Q: The target is the 5S rRNA maturation endonuclease (Ribonuclease M5) from Aquificota.

Target sequence: MELSSLKEWLQKLKESSQKEGVYTLVEGKRDLNKLKELGVKNIYPIKGKRFYDILEDLENAHLVIILTDLDKQGEKMYKKLSFILEREGVPVEGRFREKLKEIGIKHIEDIPVRSEDVSKENNTLS

Starting nanobody, numbered sequentially: QVQLQESGGGLVQPGGSLRLSCAASGSISSINGMGWYRQVPGKERELVATIYSDGTLIFADSARGRFTISRGNAKNTVYLQMNNLKPEDTAVYYCWSRLRGRFRGQTWGQGTQVTVSS

A model of the two together, with the target as the first chain:
């Protein structure tokens, strides 16, 4: 996948992440730090937390984006979190993760980052 | 308990418009958010748009810029205005509601078919 597709993905993720009640779940601290560098807001690392605690912390969420790593373990976690959250009425947006699969990124911390990726805002609202 | 009833689905040509309505009844004071999901046969339901009691609007990327969501004055009705419809918008559209409180429940309507075809 081309770098321009990843830049568009990032712009849309940043826009979504700024809305009230939108959270992006990642596995650990490295993933959190990576997305924070990219300008993503409201990032929630799940490592070391029980599912009950995750649900409690997200009880006011309007939408959850789940960006666990795109390996077998991360996919299993994605499916389990999605099931639990949706059963409790917390909407899950899966298309950001699906796009990363299409681009071929396996690990969130490995997303190519450039400061310029943050500045191509405002032309792609949707 | 909350019950949801959709209306406004139908057959429309590409580029056309439809307005979906959803009326809630029952324990409507317990509703925190309402909105729409859609489902293509063989796929899971996907978010289209939601509106929460605090005024927050959430749109799926595919709906942004083409669809608008609004509430009636009495918090029990939500509308989805769908413009510039495309064949890929063909799906069963479900009204959805989310209840206030910890470990909140949700309620679904029975669905209304939207078909975009020439």
């Amino acid at each position: 996948m081309e770098l321009s597709s990843l830049k568009e993905w990032l712009q849309k993720l940043k826009e979504s992440s700024q809305k009230e009640g939108v959270y992006t779940l990642v596995e650990g601290k490295r993933d959190l730090n990576k997305l924070k560098e990219l300008g993503v807001k409201n990032i929630y690392p799940i490592k070391g937390k029980r599912f009950y605690d995750i649900l409690e912390d997200l009880e006011n969420a309007h939408l959850v984006i789940i960006l666990t790593d795109l390996d077998k373990q991360g996919e299993k976690m994605y499916k389990k979190l999605s099931f639990i959250l949706e059963r409790e009425g917390v909407p899950v947006e899966g298309r950001f993760r699906e796009k990363l699969k299409e681009i071929g990124i396996k690990h969130i911390e490995d997303i190519p980052v450039r400061s310029e990726d943050v500045s191509k805002e405002n032309n792609t609202l949707s | 308990q909350v019950q949801l009833q959709e209306s406004g689905g139908g057959l429309v040509q590409p580029g056309g418009s439809l307005r979906l309505s959803c009326a809630a009844s029952g324990s409507i004071s317990s509703i925190n958010g309402m909105g729409w999901y859609r489902q293509v046969p063989g796929k899971e339901r996907e978010l289209v748009a939601t509106i929460y009691s605090d005024g927050t609007l959430i749109f799926a990327d595919s709906a942004r810029g083409r669809f608008t969501i609004s509430r009636g004055n009495a918090k029990n009705t939500v509308y989805l205005q769908m413009n510039n419809l495309k064949p890929e918008d063909t799906a069963v559209y479900y009204c959805w509601s989310r209840l206030r409180g910890r470990f909140r429940g949700q309620t679904w309507g029975q669905g209304t078919q939207v078909t975009v075809s020439s």

A: All structures and binding changes here are computed predictions, not measurements.

Q: Do p.Gly105Met and p.Gln106Asn in CDR3 make the nanobody a weaker binder?

A: Yes, it is predicted to be weaker. In the parent sequence, Gly105 grazes target Glu88, while Gln106 hydrogen-bonds to the backbone of target Glu86 and rests on Gly89. The shorter asparagine may not reach as far, but the mutant has no reliable pose to confirm this.

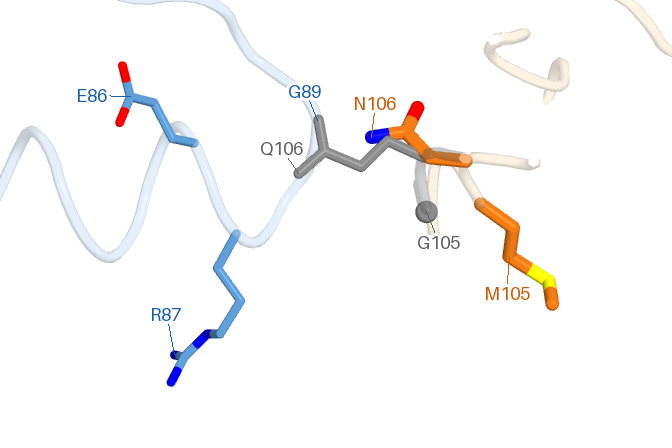
Binder p.Gln106Asn and p.Gly105Met near target Glu86, Arg87 and Gly89, with old side chains gray, new ones orange and target residues blue. The close-ups each come from a single predicted structure, whose polar contacts are dashed; some don't hold up in repeat predictions, and the text doesn't count them.

Q: Could p.Thr56Val in CDR2, with p.Gln106Phe, boost affinity?

A: No, predicted binding drops. Binder Thr56 lies against target His62, and valine keeps its shape without the hydroxyl. Phenylalanine cannot form glutamine's side-chain hydrogen bond. Either loss could matter, and the new contacts are uncertain.

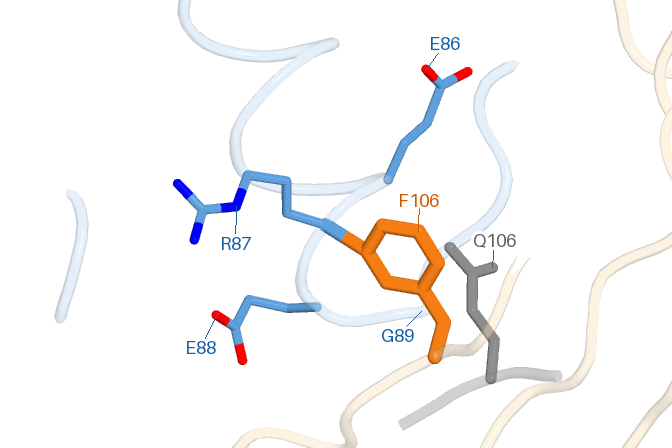
Binder p.Gln106Phe near target Glu86 through Gly89.

Q: Would the CDR3 mutant with p.Arg98Pro and p.Arg104Thr be a stronger or weaker candidate?

A: Weaker, the prediction suggests. Binder Arg98 hydrogen-bonds to the target backbone at Ala61 and Gly89 and lies against Gly89 and Val90, whereas binder Arg104 only brushes target Glu88. The mutant cannot be placed confidently, but proline probably removes those bonds and constrains the loop.

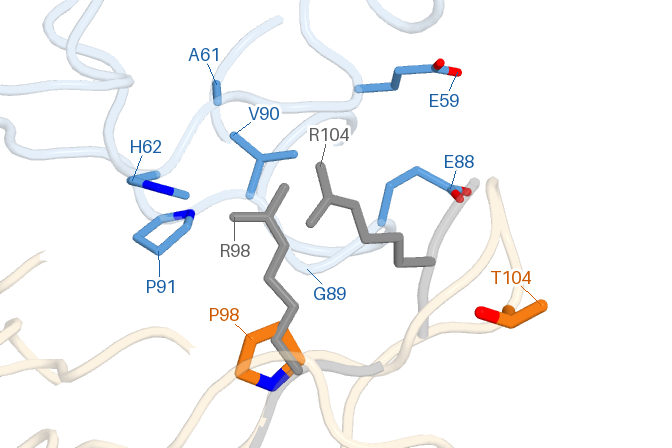
Binder p.Arg98Pro and p.Arg104Thr, overlaid on the parent pose near target Ala61, Glu88, Gly89 and Val90.

Q: Do p.Thr56His and p.Gly105Tyr weaken binding?

A: Yes, modelled binding is weaker. Rings replace small residues beside target His62 and Glu88. Crowding is plausible, though no dependable structure shows it.

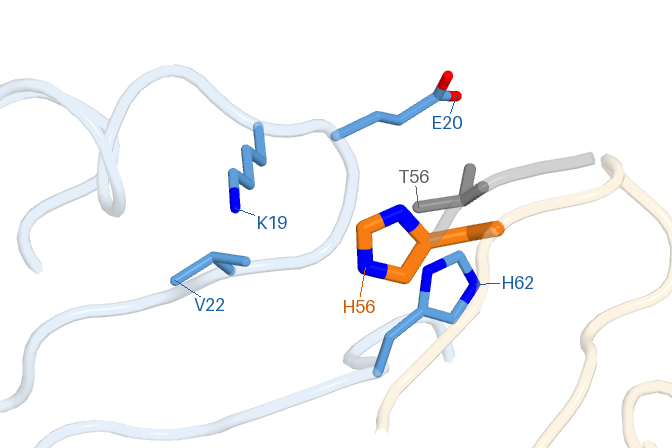
Binder p.Thr56His near target Lys19, Glu20, Val22 and His62.

Q: Could p.Leu57Phe in CDR2 and p.Phe103Leu in CDR3 boost affinity?

A: No, they are expected to reduce it. Binder Leu57 hardly meets target Lys19, but binder Phe103 sits against the target's Tyr52 and Leu55. Leucine may cover that hydrophobic patch less well, although the mutant's placement is unresolved.

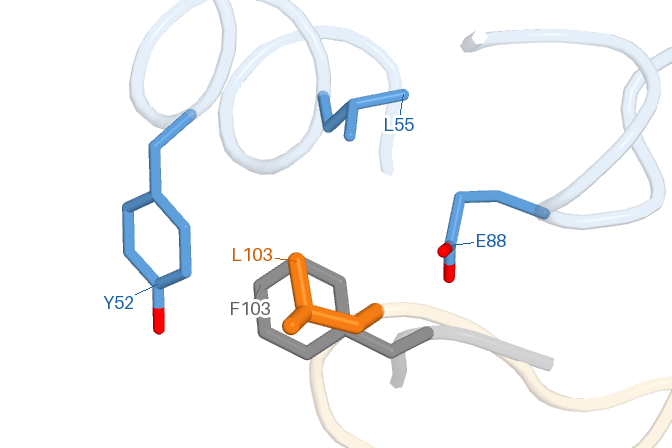
Binder p.Phe103Leu near target Tyr52, Leu55 and Glu88.

Q: Would p.Gly105Leu with p.Gln106Phe make a stronger or weaker candidate?

A: Weaker, by prediction, with no clear binding geometry. The pair gives up glycine's flexibility and the amide that bonds to target Glu86. Two hydrophobic side chains may suit this polar stretch poorly.

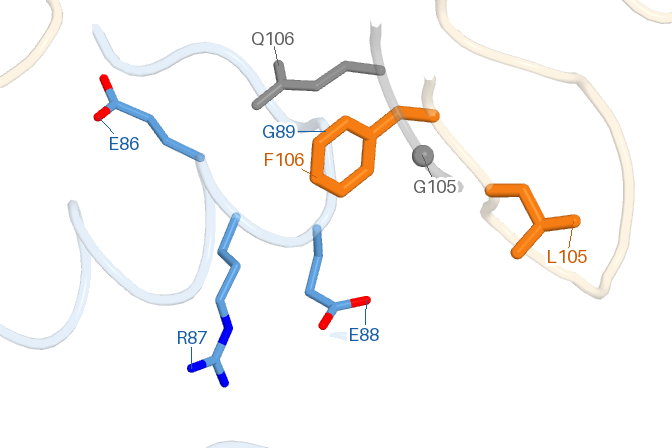
Binder p.Gln106Phe and p.Gly105Leu near target Glu86 through Gly89.

Q: Do p.Tyr52Trp in CDR2 and p.Leu99Trp in CDR3 make a weaker binder?

A: No, a stronger one is predicted, and it becomes the parent sequence. Binder Tyr52 rests on target His62 and hydrogen-bonds to its backbone. Tryptophan loses that bond, but its broader ring covers both His62 and Pro91. Binder residue 99 has no consistent target contact before or after.

Elsewhere, binder Arg98 loses its bond to target Ala61 and its contact with Val90, binder Arg102 stops packing against target Glu56, and binder Asp54 approaches the like-charged target Glu20. The wider ring may help, but the contacts do not clearly explain the gain.

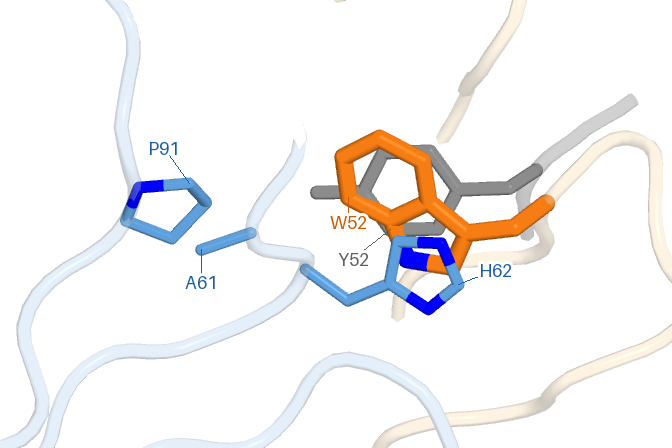
Binder p.Tyr52Trp near target Ala61, His62 and Pro91.

Q: Could p.Thr56Glu and p.Ile58Thr in CDR2 boost affinity?

A: No, computed binding falls sharply. Binder Ile58 nestles against target Lys19 and Leu63, and threonine offers less hydrophobic surface. Glutamate also adds negative charge near target Glu20. Without a trustworthy pose, both remain possible causes.

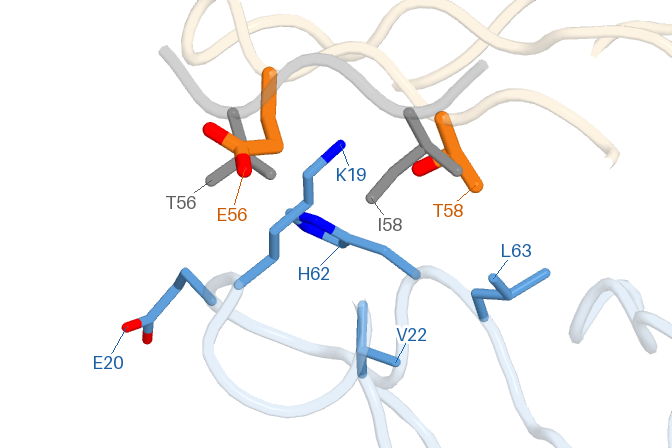
Binder p.Ile58Thr and p.Thr56Glu near target Lys19, Glu20, His62 and Leu63.

Q: Would p.Trp52Leu with p.Ile58Leu be stronger or weaker?

A: Much weaker, the model suggests, and the new contacts are unclear. Leucine at 52 removes the ring covering target His62 and Pro91, while at 58 it changes the branching against target Lys19 and Leu63. Hydrophobicity alone seems insufficient.

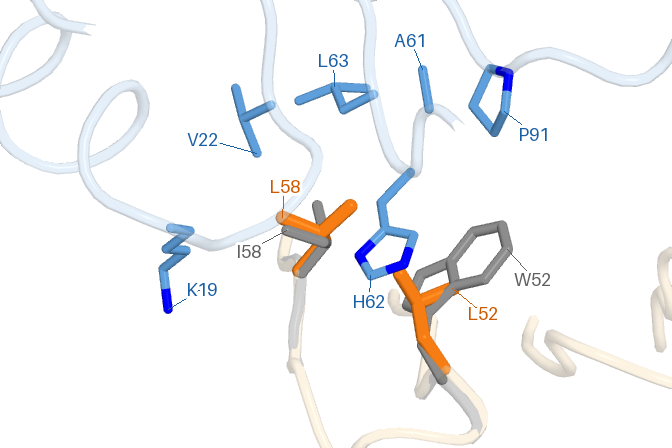
Binder p.Ile58Leu and p.Trp52Leu, overlaid on the parent pose near target Lys19, His62, Leu63 and Pro91.

Q: Do p.Ile58Pro and p.Trp96Tyr weaken binding?

A: Yes, that is the prediction. Proline may distort the binder backbone beside target Lys19, and tyrosine offers target Pro91 a smaller ring than CDR3's Trp96 does. The mutant's own arrangement is uncertain.

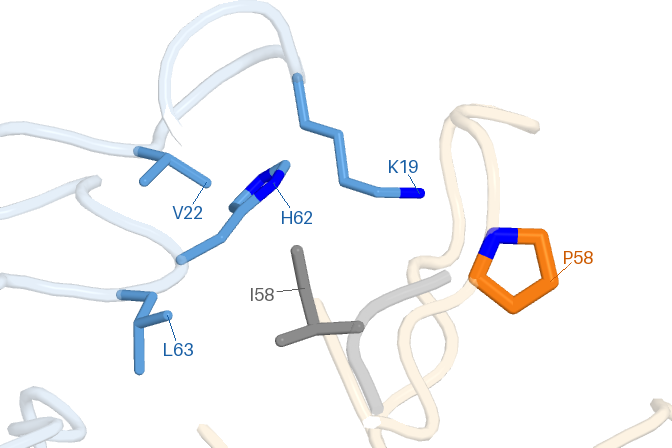
Binder p.Ile58Pro, overlaid on the parent pose near target Lys19, Val22, His62 and Leu63.

Q: Could p.Trp52Ile and p.Gln106Phe boost affinity?

A: No, a large reduction is predicted. No convincing complex emerges, but the pair removes both the aromatic surface against target His62 and the amide bonded to target Glu86, possibly loosening two parts of the interface.

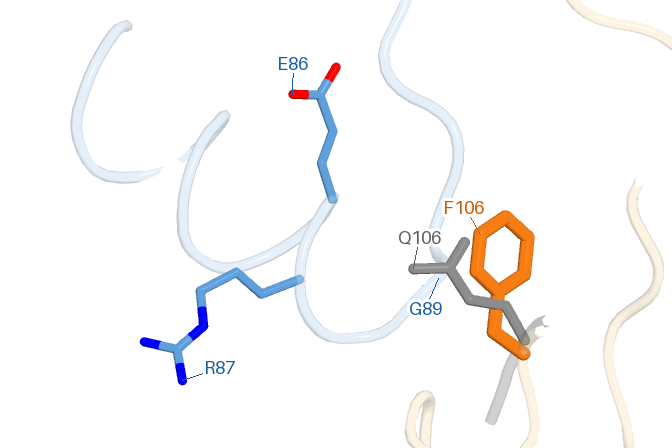
Binder p.Gln106Phe, overlaid on the parent pose near target Glu86, Arg87 and Gly89.

Q: Would p.Asp54Tyr in CDR2, with p.Arg98Tyr, be stronger or weaker?

A: Far weaker, as modelled, with no settled pose. In this parent sequence, Arg98 bonds to the target backbone at Glu59 and Gly89. Losing its several hydrogen-bond donors may outweigh any relief of repulsion between binder Asp54 and target Glu20.

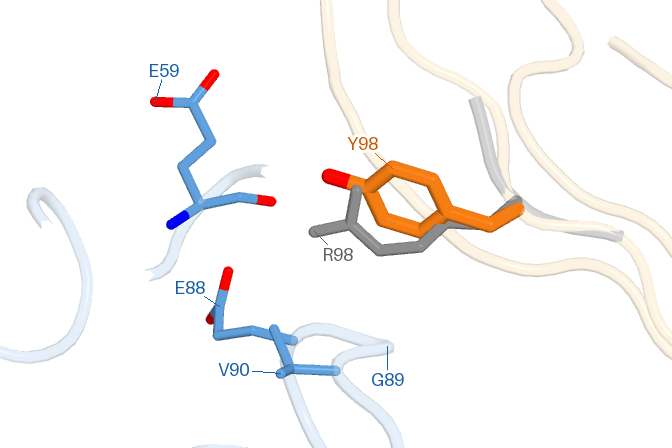
Binder p.Arg98Tyr, overlaid on the parent pose near target Glu59, Glu88, Gly89 and Val90.

Q: Do p.Trp52Leu and p.Asp54Ser make a weaker binder?

A: Yes, a much weaker one is predicted. Serine removes the charge near target Glu20, but leucine again sacrifices the ring against target His62 and Pro91. That loss is a plausible cause, though the new contacts are unknown.

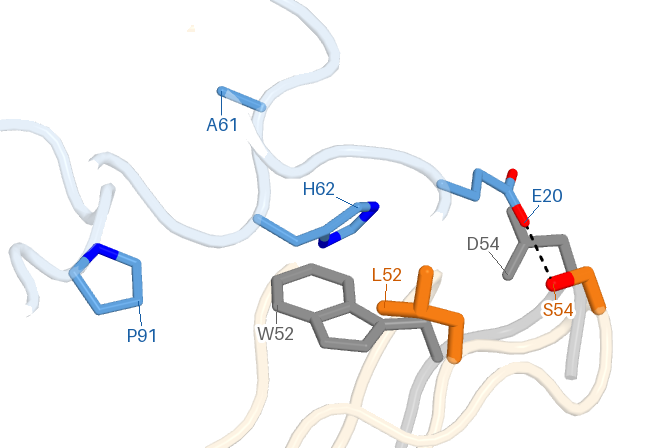
Binder p.Trp52Leu and p.Asp54Ser near target Glu20, Ala61, His62 and Pro91.

Q: Could p.Thr56Asn and p.Gln106Gly boost affinity?

A: No, expected binding is far lower. Asparagine changes the shape facing target His62, and glycine leaves no side chain to reach target Glu86 or Gly89. How this mutant would sit is unclear.

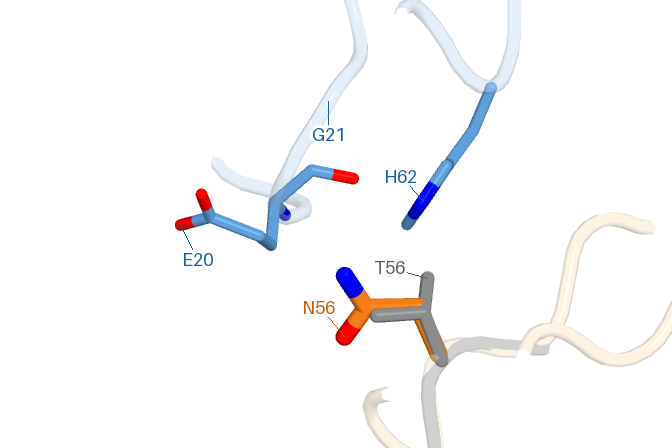
Binder p.Thr56Asn, overlaid on the parent pose near target Glu20, Gly21 and His62.

Q: Would p.Trp52Tyr with p.Leu57Glu be stronger or weaker?

A: Far stronger, by prediction, and it becomes the parent sequence. Restored binder Tyr52 gives up target Pro91, stays against His62 and regains its bond to that residue's backbone. Where binder Leu57 only skims target Lys19, Glu57 hydrogen-bonds to it through the binder's backbone. The negative charge may also suit that lysine, though no salt bridge appears.

Binder Arg98 trades its bond to the target backbone at Glu59 for bonds at Asn60 and Ala61, and binder Arg100 gains one at target Glu88. This richer network may explain the gain, but neither mutation can take sole credit.

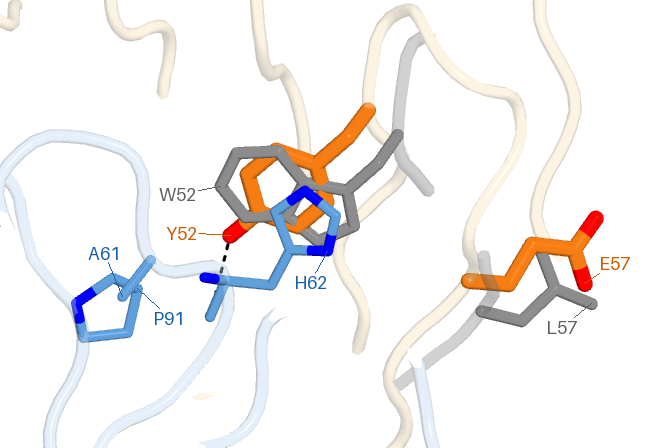
Binder p.Trp52Tyr and p.Leu57Glu with target Ala61, His62 and Pro91.

Q: Do p.Tyr52Arg and p.Glu57Ile weaken binding?

A: Yes, predicted binding is much weaker, and no reliable pose is found. Arginine replaces the ring and hydroxyl that suit target His62. Isoleucine could still bond to target Lys19 through its backbone, but lacks the complementary charge.

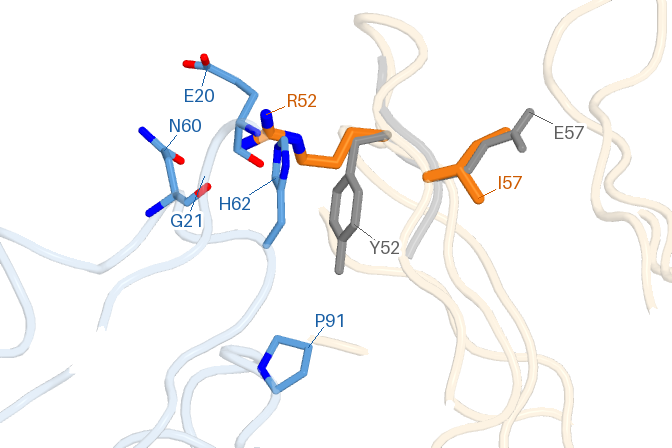
Binder p.Tyr52Arg and p.Glu57Ile, overlaid on the parent pose near target Glu20, Asn60, His62 and Pro91.

Q: Which design is best overall?

A: The one carrying p.Leu57Glu and p.Leu99Trp relative to the start. It is predicted to bind far better than the starting nanobody, with moderate confidence in its interface.

Final sequence: QVQLQESGGGLVQPGGSLRLSCAASGSISSINGMGWYRQVPGKERELVATIYSDGTEIFADSARGRFTISRGNAKNTVYLQMNNLKPEDTAVYYCWSRWRGRFRGQTWGQGTQVTVSS

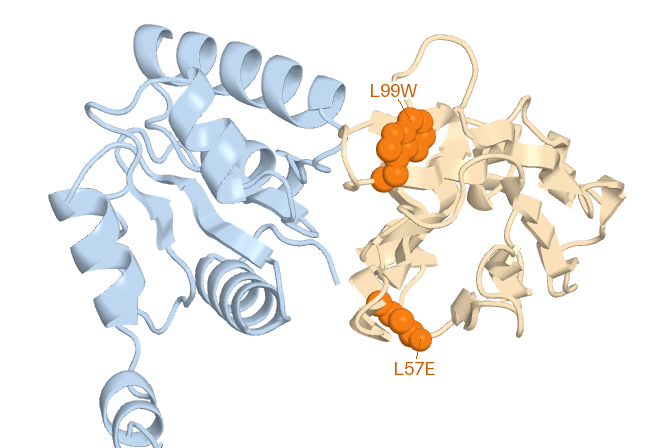
The whole final complex, with the target pale blue, the binder pale orange and the side chains of p.Leu57Glu and p.Leu99Trp as orange spheres.

Q: What does this target want from a binder?

A: The predictions favor hydrogen bonds to its exposed backbone, supported by close packing. In CDR2, they favor an aromatic residue at 52 against target His62, with tyrosine doing best alongside Glu57. Compact Thr56 and branched Ile58 add packing on target His62 and Lys19, respectively.

In CDR3, they favor Trp96 against target Pro91, and the long hydrogen-bond donors Arg98, Arg100 and Gln106 along the target backbone at residues 59 to 61 and 86 to 89. Binder Arg104 adds salt bridges to target Glu59 and Glu88 in the final model. Trp99 is retained without a clear interface role.

The predictions disfavor mutants with aliphatic residues or arginine at binder position 52, bulk at 105, or replacements of Thr56, Ile58, Arg98 or Gln106. Because the mutations come in pairs, each preference at a single position remains an inference.